The binder, a nanobody, covers a surface formed by the N-terminus, a short loop and the C-terminal helix of a response regulator transcription factor from an unclassified Dyadobacter, possibly just one domain of that protein. All structures and binding effects described here are computed, not measured.

Target: MLTSRECEIIRLIALGLPTRVIADRMCISIETVKSHRKNIIRKIPDLTDSPKALLEFAIAFEKEREKSL

Starting nanobody: EVQLVESGGGLVEAGGSLRLSCVASGLTFKLYNMAWFRQVPGQEREFVSHIDALDGRTYYADSVKGRFTISRDNAKNAMYLQMNELKPDDTAVYYCAAELMGDYLPYRPSDFAFWGQGTQVTVSS

The two are predicted to dock like this:
């Protein structure tokens, strides 16, 4: 199960925001954002630990979310 | 367009077995929690089984534990329900349902965004 914070980070990554901006918007440290990113990568089947792969996943995930809105 | 299509229902004698299939299209299947519900006319939809998208963890209603097995095949965009030791009380329309993974475990009908049309299962005594 993804946490609420992980889902929020996925939405912000899908917008193309850098880690520093994500941290500012969520009022948490850059290190906490990095920790959430690693947890997301660990949880998602077949997700490569790379910035490009995570961005592509986040965009695709948000497109799936839009299908039910 | 998202579509969930159930198949495999039919008439079977008590003690028999059936295998239901649900094939999905128009969504990225591996990201979805999948569930089976069933409904008898005049009653609300009843939870039968759930399979989690992330870790594949399975959940069952008490009335079907030990007799039914849910599974999924992400390569085929499919979910299955193996139903063994069927009883007349299992007679219902069985529905496939899908909800995108998130920060909660969906288990009520209102928690699921996408639904199939249902397949009839009738168990004769």
């Amino acid at each position: 199960m993804l946490t609420s914070r992980e889902c929020e980070i996925i939405r912000l990554i899908a917008l193309g925001l850098p880690t520093r901006v994500i941290a500012d918007r969520m009022c948490i440290s850059i290190e906490t954002v990095k920790s959430h990113r690693k947890n997301i990568i660990r949880k998602i089947p077949d997700l490569t630990d790379s910035p490009k792969a995570l961005l592509e996943f986040a965009i695709a995930f948000e497109k799936e979310r839009e299908k039910s809105l | 367009e998202v579509q969930l299509v159930e198949s495999g229902g039919g008439l079977v004698e008590a003690g028999g077995s059936l295998r239901l299939s649900c094939v999905a299209s128009g969504l990225t299947f591996k990201l979805y929690n999948m569930a089976w519900f069933r409904q008898v006319p005049g009653q609300e939809r009843e939870f039968v089984s759930h399979i989690d998208a992330l870790d594949g963890r399975t959940y069952y209603a008490d009335s079907v534990k030990g007799r039914f097995t849910i599974s999924r095949d992400n390569a085929k965009n499919a979910m299955y329900l193996q139903m063994n030791e069927l009883k007349p009380d299992d007679t219902a329309v069985y529905y496939c349902a899908a909800e995108l993974m998130g920060d909660y475990l969906p288990y009520r009908p209102s928690d699921f965004a996408f639904w199939g049309q249902g397949t009839q299962v009738t168990v004769s005594s």

Residues are numbered sequentially along each chain, not by an antibody scheme.

## Mutant 1

Gly26→Lys and Leu27→Pro alter CDR1, where the Gly26 backbone hydrogen-bonds to target Lys67 and Leu27 grazes target Glu64 and Lys67. Predicted affinity decreases sharply, and no reliable binding mode emerges. Either substitution could distort the loop, since glycine permits unusual backbone angles and proline restricts them.

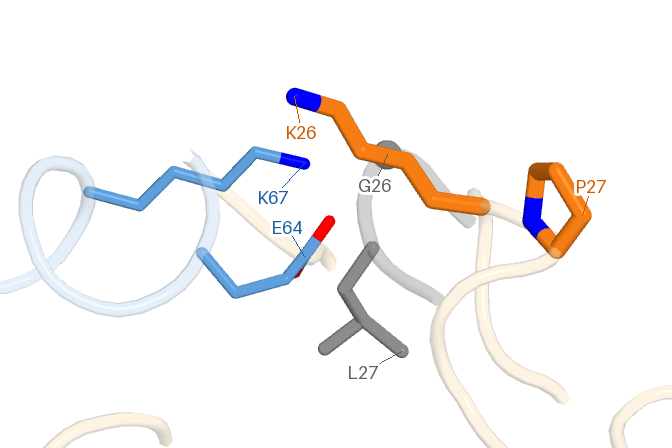
Gly26→Lys and Leu27→Pro on the earlier pose near target Glu64 and Lys67, with old side chains gray, new ones orange and target residues blue. These views use one predicted model apiece and draw its polar contacts as dashes; a bond that most other predictions lack is treated as absent in the text.

## Mutant 2

Leu100→Val shortens a CDR3 side chain resting against target Phe61, Glu64 and Arg65. This is expected to reduce affinity greatly. The binder's placement becomes uncertain, perhaps because valine, branched close to the backbone, cannot fit the helix surface as leucine does.

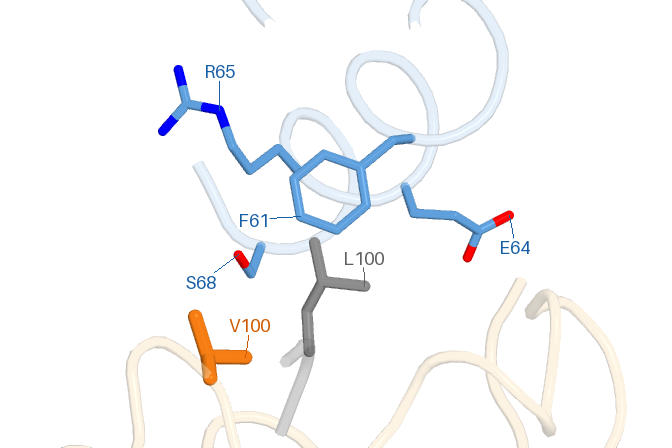
Leu100→Val on the earlier pose, beside target Phe61, Glu64 and Arg65.

## Mutant 3

Thr28→His and Tyr32→Lys replace CDR1 residues that hydrogen-bond to target Glu64, while Phe114→Glu removes a CDR3 ring lying against target Lys67 and Ser68. The mutant is predicted to bind much worse, with no dependable pose. The new charges look complementary to the helix but may not compensate for the lost aromatic packing.

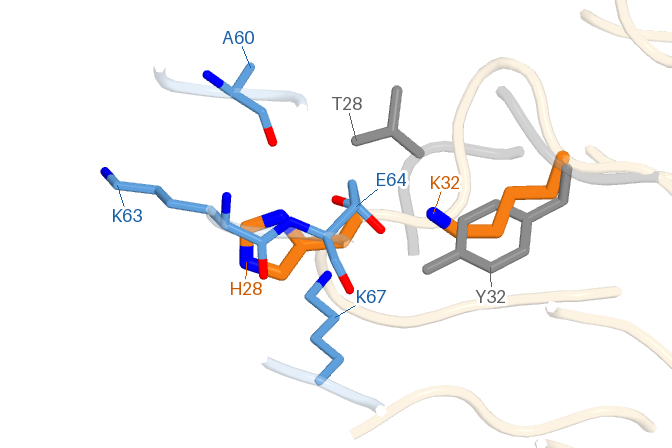
Thr28→His and Tyr32→Lys on the earlier pose, near target Glu64 and Lys67.

## Mutant 4

Thr28→Ile changes a residue that lies against target Glu64 and hydrogen-bonds to it through both backbone and side chain. Predicted affinity increases, making this the best design so far. Isoleucine keeps the backbone bond and the packing. Its larger nonpolar surface probably outweighs the lost hydroxyl bond, for which water would compete.

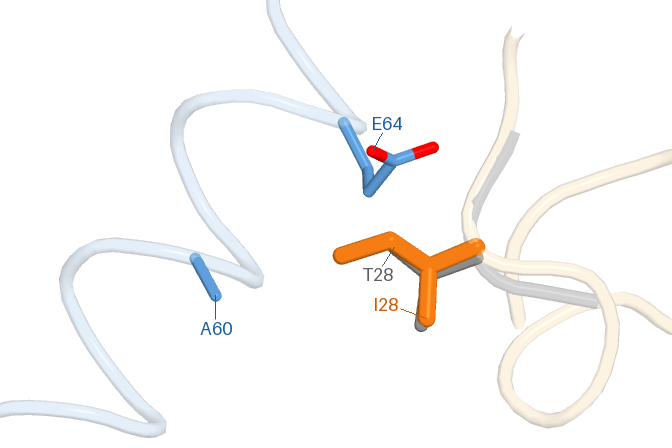
Thr28→Ile beside target Ala60 and Glu64.

## Mutant 5

Asp52→Arg alters a CDR2 residue without steady target contact, and Ala113→Ser a CDR3 residue that brushes target Ser68. The pair is expected to enhance affinity and is carried forward with Ile28.

Arg52 just reaches target Met1, and Ser113 still brushes Ser68. Binder Leu54 trades target Met1 for Pro45, while binder Asp103 loses its backbone bond to target Leu2. These shifts do not clearly explain the gain.

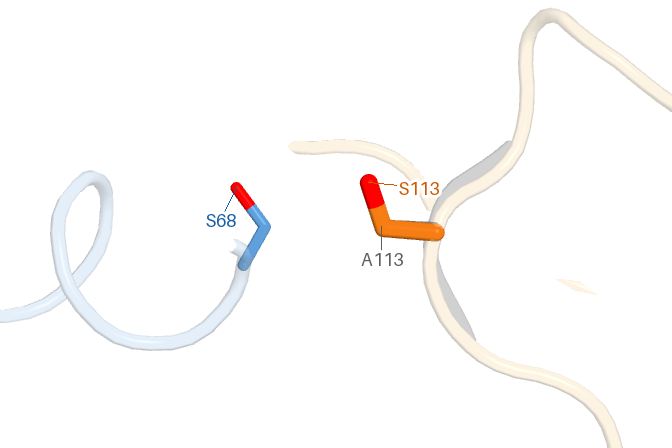
Ala113→Ser beside target Ser68.

## Mutant 6

Asp103→Asn, Tyr104→Ile and Phe114→Leu all fall in CDR3. Asp103 contacts target Thr3 and hydrogen-bonds to target Ser4, Tyr104 grazes target Met1, and Phe114 covers target Lys67 and Ser68. Predicted affinity decreases steeply.

Asn103 loses the Ser4 bond but gains a backbone bond to target Leu2, and Ile104 remains peripheral. Leu114 only skims the helix, a plausible cost despite new contacts there from binder Val2, Tyr32 and Ser113.

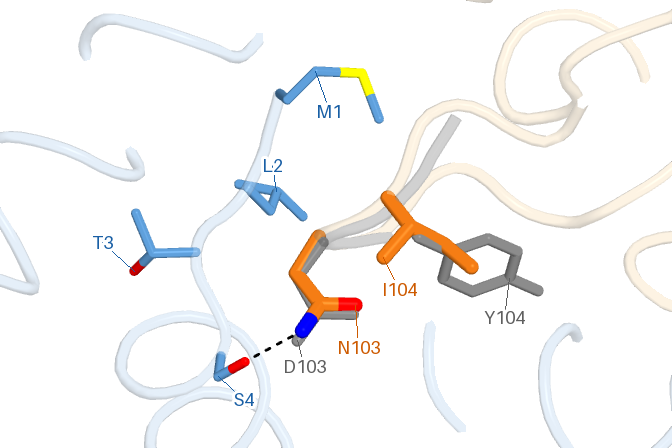
Asp103→Asn and Tyr104→Ile along target Met1 to Ser4.

## Mutant 7

Leu100→Phe enlarges the residue against target Phe61, Glu64 and Arg65, and Phe114→Lys replaces the ring against target Lys67 and Ser68. Much worse binding is predicted, and the complex cannot be modelled with confidence. Phenylalanine may crowd its site, or the new lysine may cover the helix poorly.

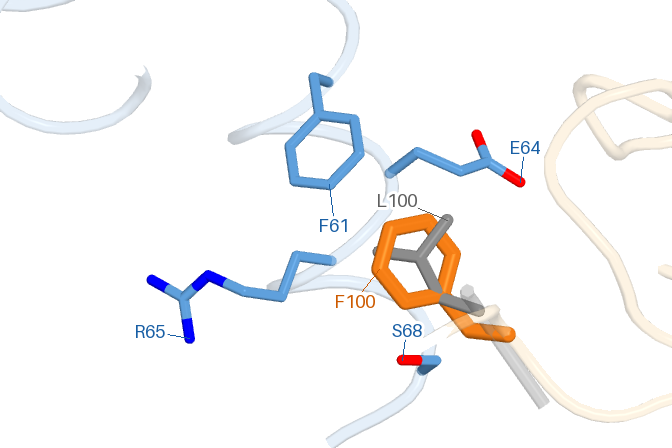
Leu100→Phe beside target Phe61, Glu64 and Arg65.

## Mutant 8

Gly26→Ile alters the residue whose backbone bonds to target Lys67. Tyr104→Arg and Ser113→Lys accompany it, at positions that lightly touch target Met1 and Ser68, respectively. The set is expected to reduce affinity severely and yields no trustworthy pose. Losing glycine's flexibility is again a possible cause, but it is not isolated.

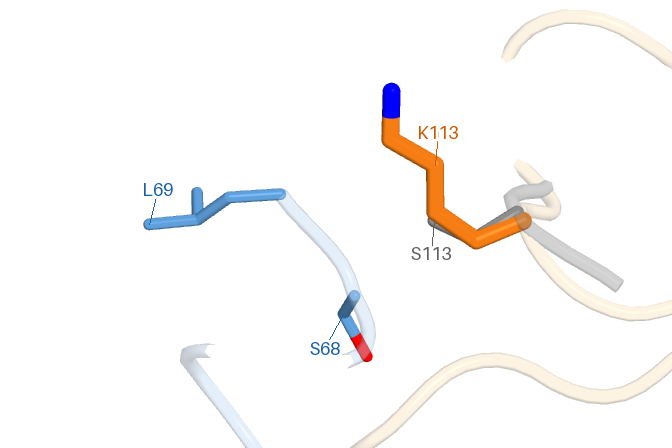
Ser113→Lys near target Ser68 and Leu69.

## Mutant 9

Leu31→Pro replaces a CDR1 contact with target Phe57, Leu100→Ile reshapes the contact with target Phe61, Glu64 and Arg65, and Ser113→Gly removes a side chain near target Ser68. Predicted affinity drops heavily, leaving the pose unresolved. Isoleucine branches like the valine tried earlier, though proline could also disturb CDR1.

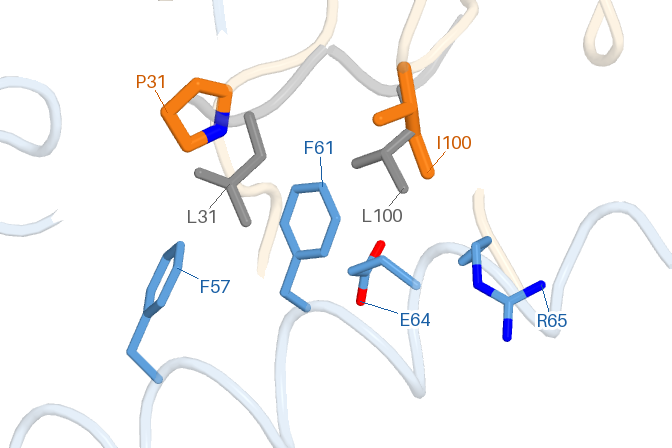
Leu100→Ile and Leu31→Pro on the earlier pose, near target Phe57, Phe61, Glu64 and Arg65.

## Mutant 10

Gly26→Arg, Tyr32→Trp and Leu54→Phe enlarge residues that contact target Lys67, Glu64 and Pro45, respectively. This combination is predicted to bind far worse.

Arg26 and Trp32 preserve the hydrogen bonds, and Phe54 adds contact with target Ile44. The backbone bond to target Leu2 passes from binder Gly102 to Asp103. Little is lost, so the contacts leave this result unexplained.

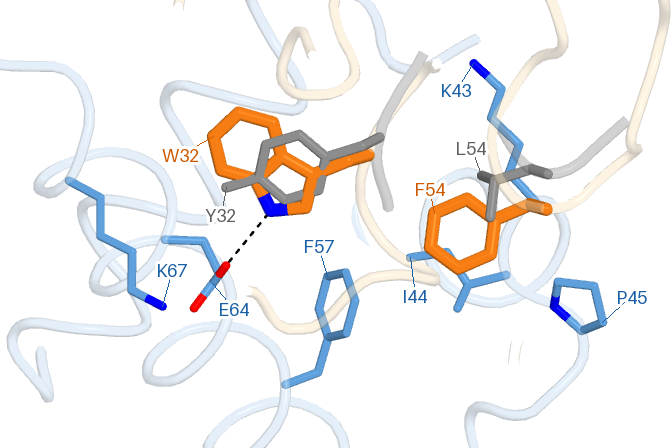
Leu54→Phe and Tyr32→Trp with target Ile44, Pro45 and Glu64.

## Mutant 11

Arg57→Lys changes a CDR2 residue with no lasting target contact. Met101→Ala trims a side chain lying against target Leu2, Ile44 and Phe61, and Asp103→Pro replaces one that contacts target Thr3 and bonds to Ser4. Predicted affinity increases substantially, and all three substitutions join the best design so far.

Lys57 stays uninvolved, Ala101 only grazes target Leu2 and Phe61, and Pro103 rests on target Thr3 and Ser4 without the hydrogen bond. Binder Leu54 leaves target Pro45, and binder Gly102 loses its bond to target Leu2. Proline may stiffen CDR3, or alanine may relieve crowding, but neither is tested alone.

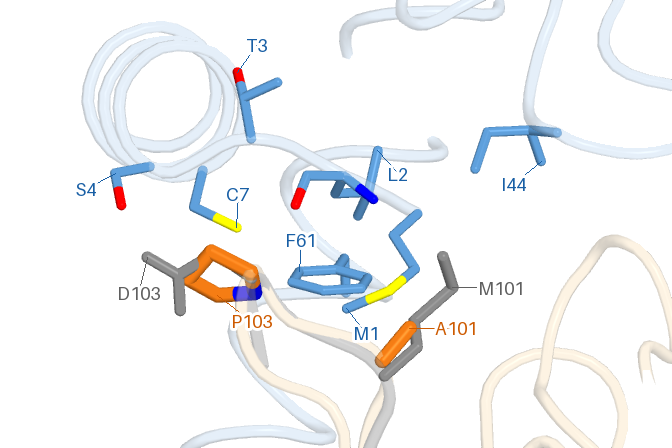
Asp103→Pro and Met101→Ala near target Leu2, Thr3, Ser4, Ile44 and Phe61.

## Mutant 12

Ile28→Thr restores the starting residue where isoleucine lies against target Glu64 and bonds to it through the backbone. The reversion is expected to reduce affinity, so Ile28 stays. Threonine regains its side-chain hydrogen bond, which again suggests that nonpolar bulk is worth more here.

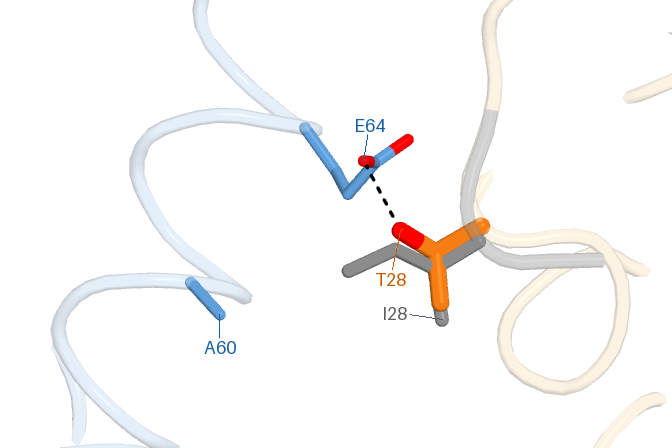
Ile28→Thr beside target Ala60 and Glu64.

## Mutant 13

Leu27→Trp puts a large ring where leucine only brushes target Glu64 and Lys67. Predicted affinity falls markedly.

Trp27 grazes only Glu64. Binder Leu31 and Ala101 gain contact with target Phe61, but Leu100 loses it. Binder Phe114 also leaves target Lys67, and binder Lys30 loses its bond to the target Pro45 backbone. Such scattered changes suggest that Leu27 supports the shape of CDR1.

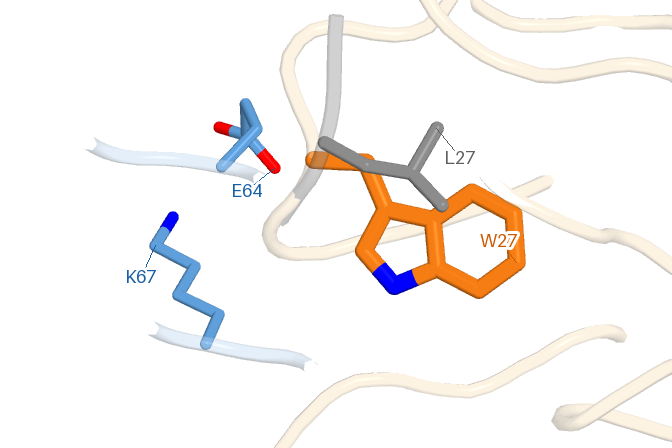
Leu27→Trp near target Glu64 and Lys67.

## Mutant 14

Leu27→Lys introduces a charge at the same position, on the fringe of target Glu64 and Lys67. The mutant is predicted to bind much worse.

Lys27 merely skims Glu64, and the backbone bonds from binder Gly26 and Ile28 to the helix disappear. Binder Lys30 gains a salt bridge with target Asp46, and binder Leu31 reaches target Ile44. CDR1 appears to shift away from its anchors, consistent with a structural role for leucine.

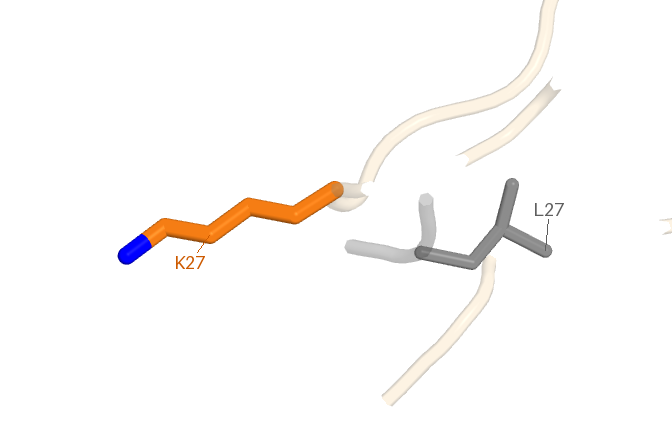
Leu27→Lys, with the old binder laid onto the new pose and no target residue close enough to be drawn.

## Mutant 15

Leu54→Ile alters a residue now resting against target Leu2 and Ile44. Leu105→Asn and Ser113→Tyr change light contacts with target Met1 and Ser68, respectively. Together they are expected to reduce affinity.

Ile54 and Asn105 keep those contacts, Tyr113 presses against target Ser68, and binder Leu31 gains target Phe61. The contacts offer no clear reason for the decline.

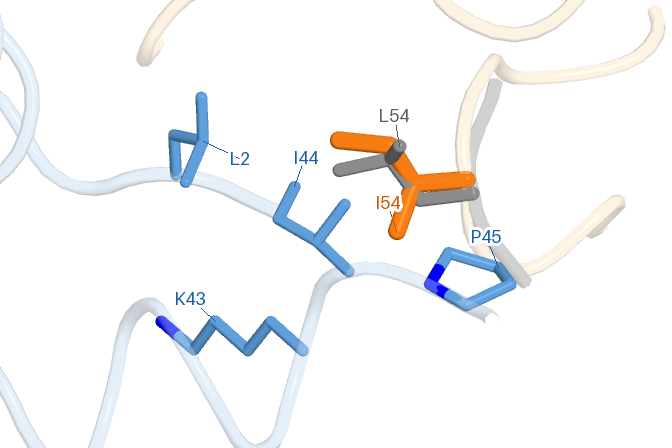
Leu54→Ile beside target Leu2, Lys43, Ile44 and Pro45.

## Mutant 16

Leu27→Phe changes the residue bordering target Glu64 and Lys67, Arg52→Lys one now lying against target Met1, and Ala101→Ser one that grazes target Leu2 and Phe61. A large decrease in affinity is predicted.

Phe27 and Ser101 keep their faint contacts, but Lys52 no longer holds Met1, and binder Phe114 loses target Ser68. Replacing Leu27 may be enough, as with tryptophan and lysine, though the other substitutions could contribute.

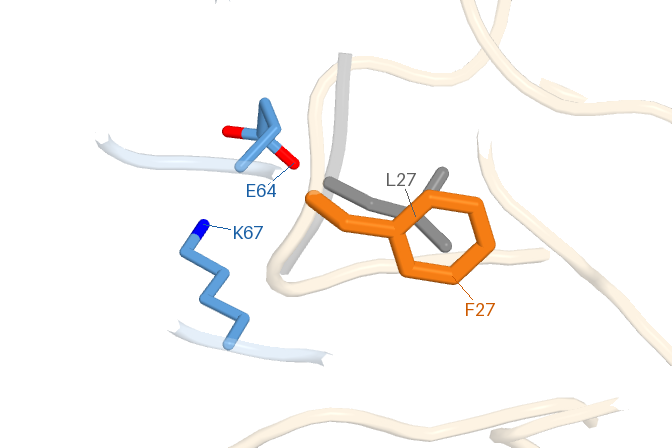
Leu27→Phe near target Glu64 and Lys67.

## The resulting design

The best design overall is mutant 11, carrying Thr28→Ile, Asp52→Arg, Arg57→Lys, Met101→Ala, Asp103→Pro and Ala113→Ser. It has a confidently modelled interface and is predicted to bind far better than the starting nanobody.

Final nanobody: EVQLVESGGGLVEAGGSLRLSCVASGLIFKLYNMAWFRQVPGQEREFVSHIRALDGKTYYADSVKGRFTISRDNAKNAMYLQMNELKPDDTAVYYCAAELAGPYLPYRPSDFSFWGQGTQVTVSS

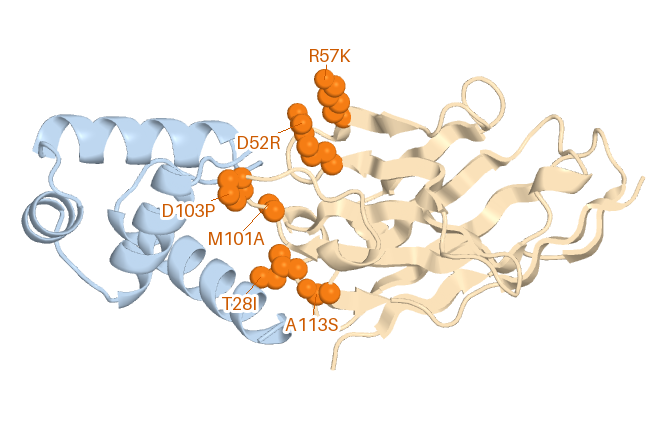
The final complex, with the target pale blue, the binder pale orange and side chains that differ from the start as orange spheres.

## What this target wants

Along the target's C-terminal helix, the predictions favor nonpolar packing backed by well-placed hydrogen bonds. Binder Leu100 fits against target Phe61, Glu64 and Arg65, and binder Ile28 outperforms threonine beside target Glu64. Leu27 seems to support the loop that presents the Gly26 and Ile28 backbones to the helix. These preferences have single-substitution support.

The evidence for keeping binder Gly26, Leu31 against target Phe57, Tyr32 bonded to target Glu64, and aromatic Phe114 over target Lys67 and Ser68 is weaker, since each is changed only in combination.

At the target's N-terminus and neighboring loop, the favored binder has Arg52 on target Met1, Leu54 on target Leu2 and Ile44, Lys30 bonded to the target Pro45 backbone, and a small Ala101 with a rigid Pro103 near target Leu2 to Ser4.

The predictions argue against bulky rings or charge at binder position 27, valine and probably other replacements at 100, and trading packing for charges that merely look complementary. An extra hydrogen bond or salt bridge does not by itself bring higher predicted affinity.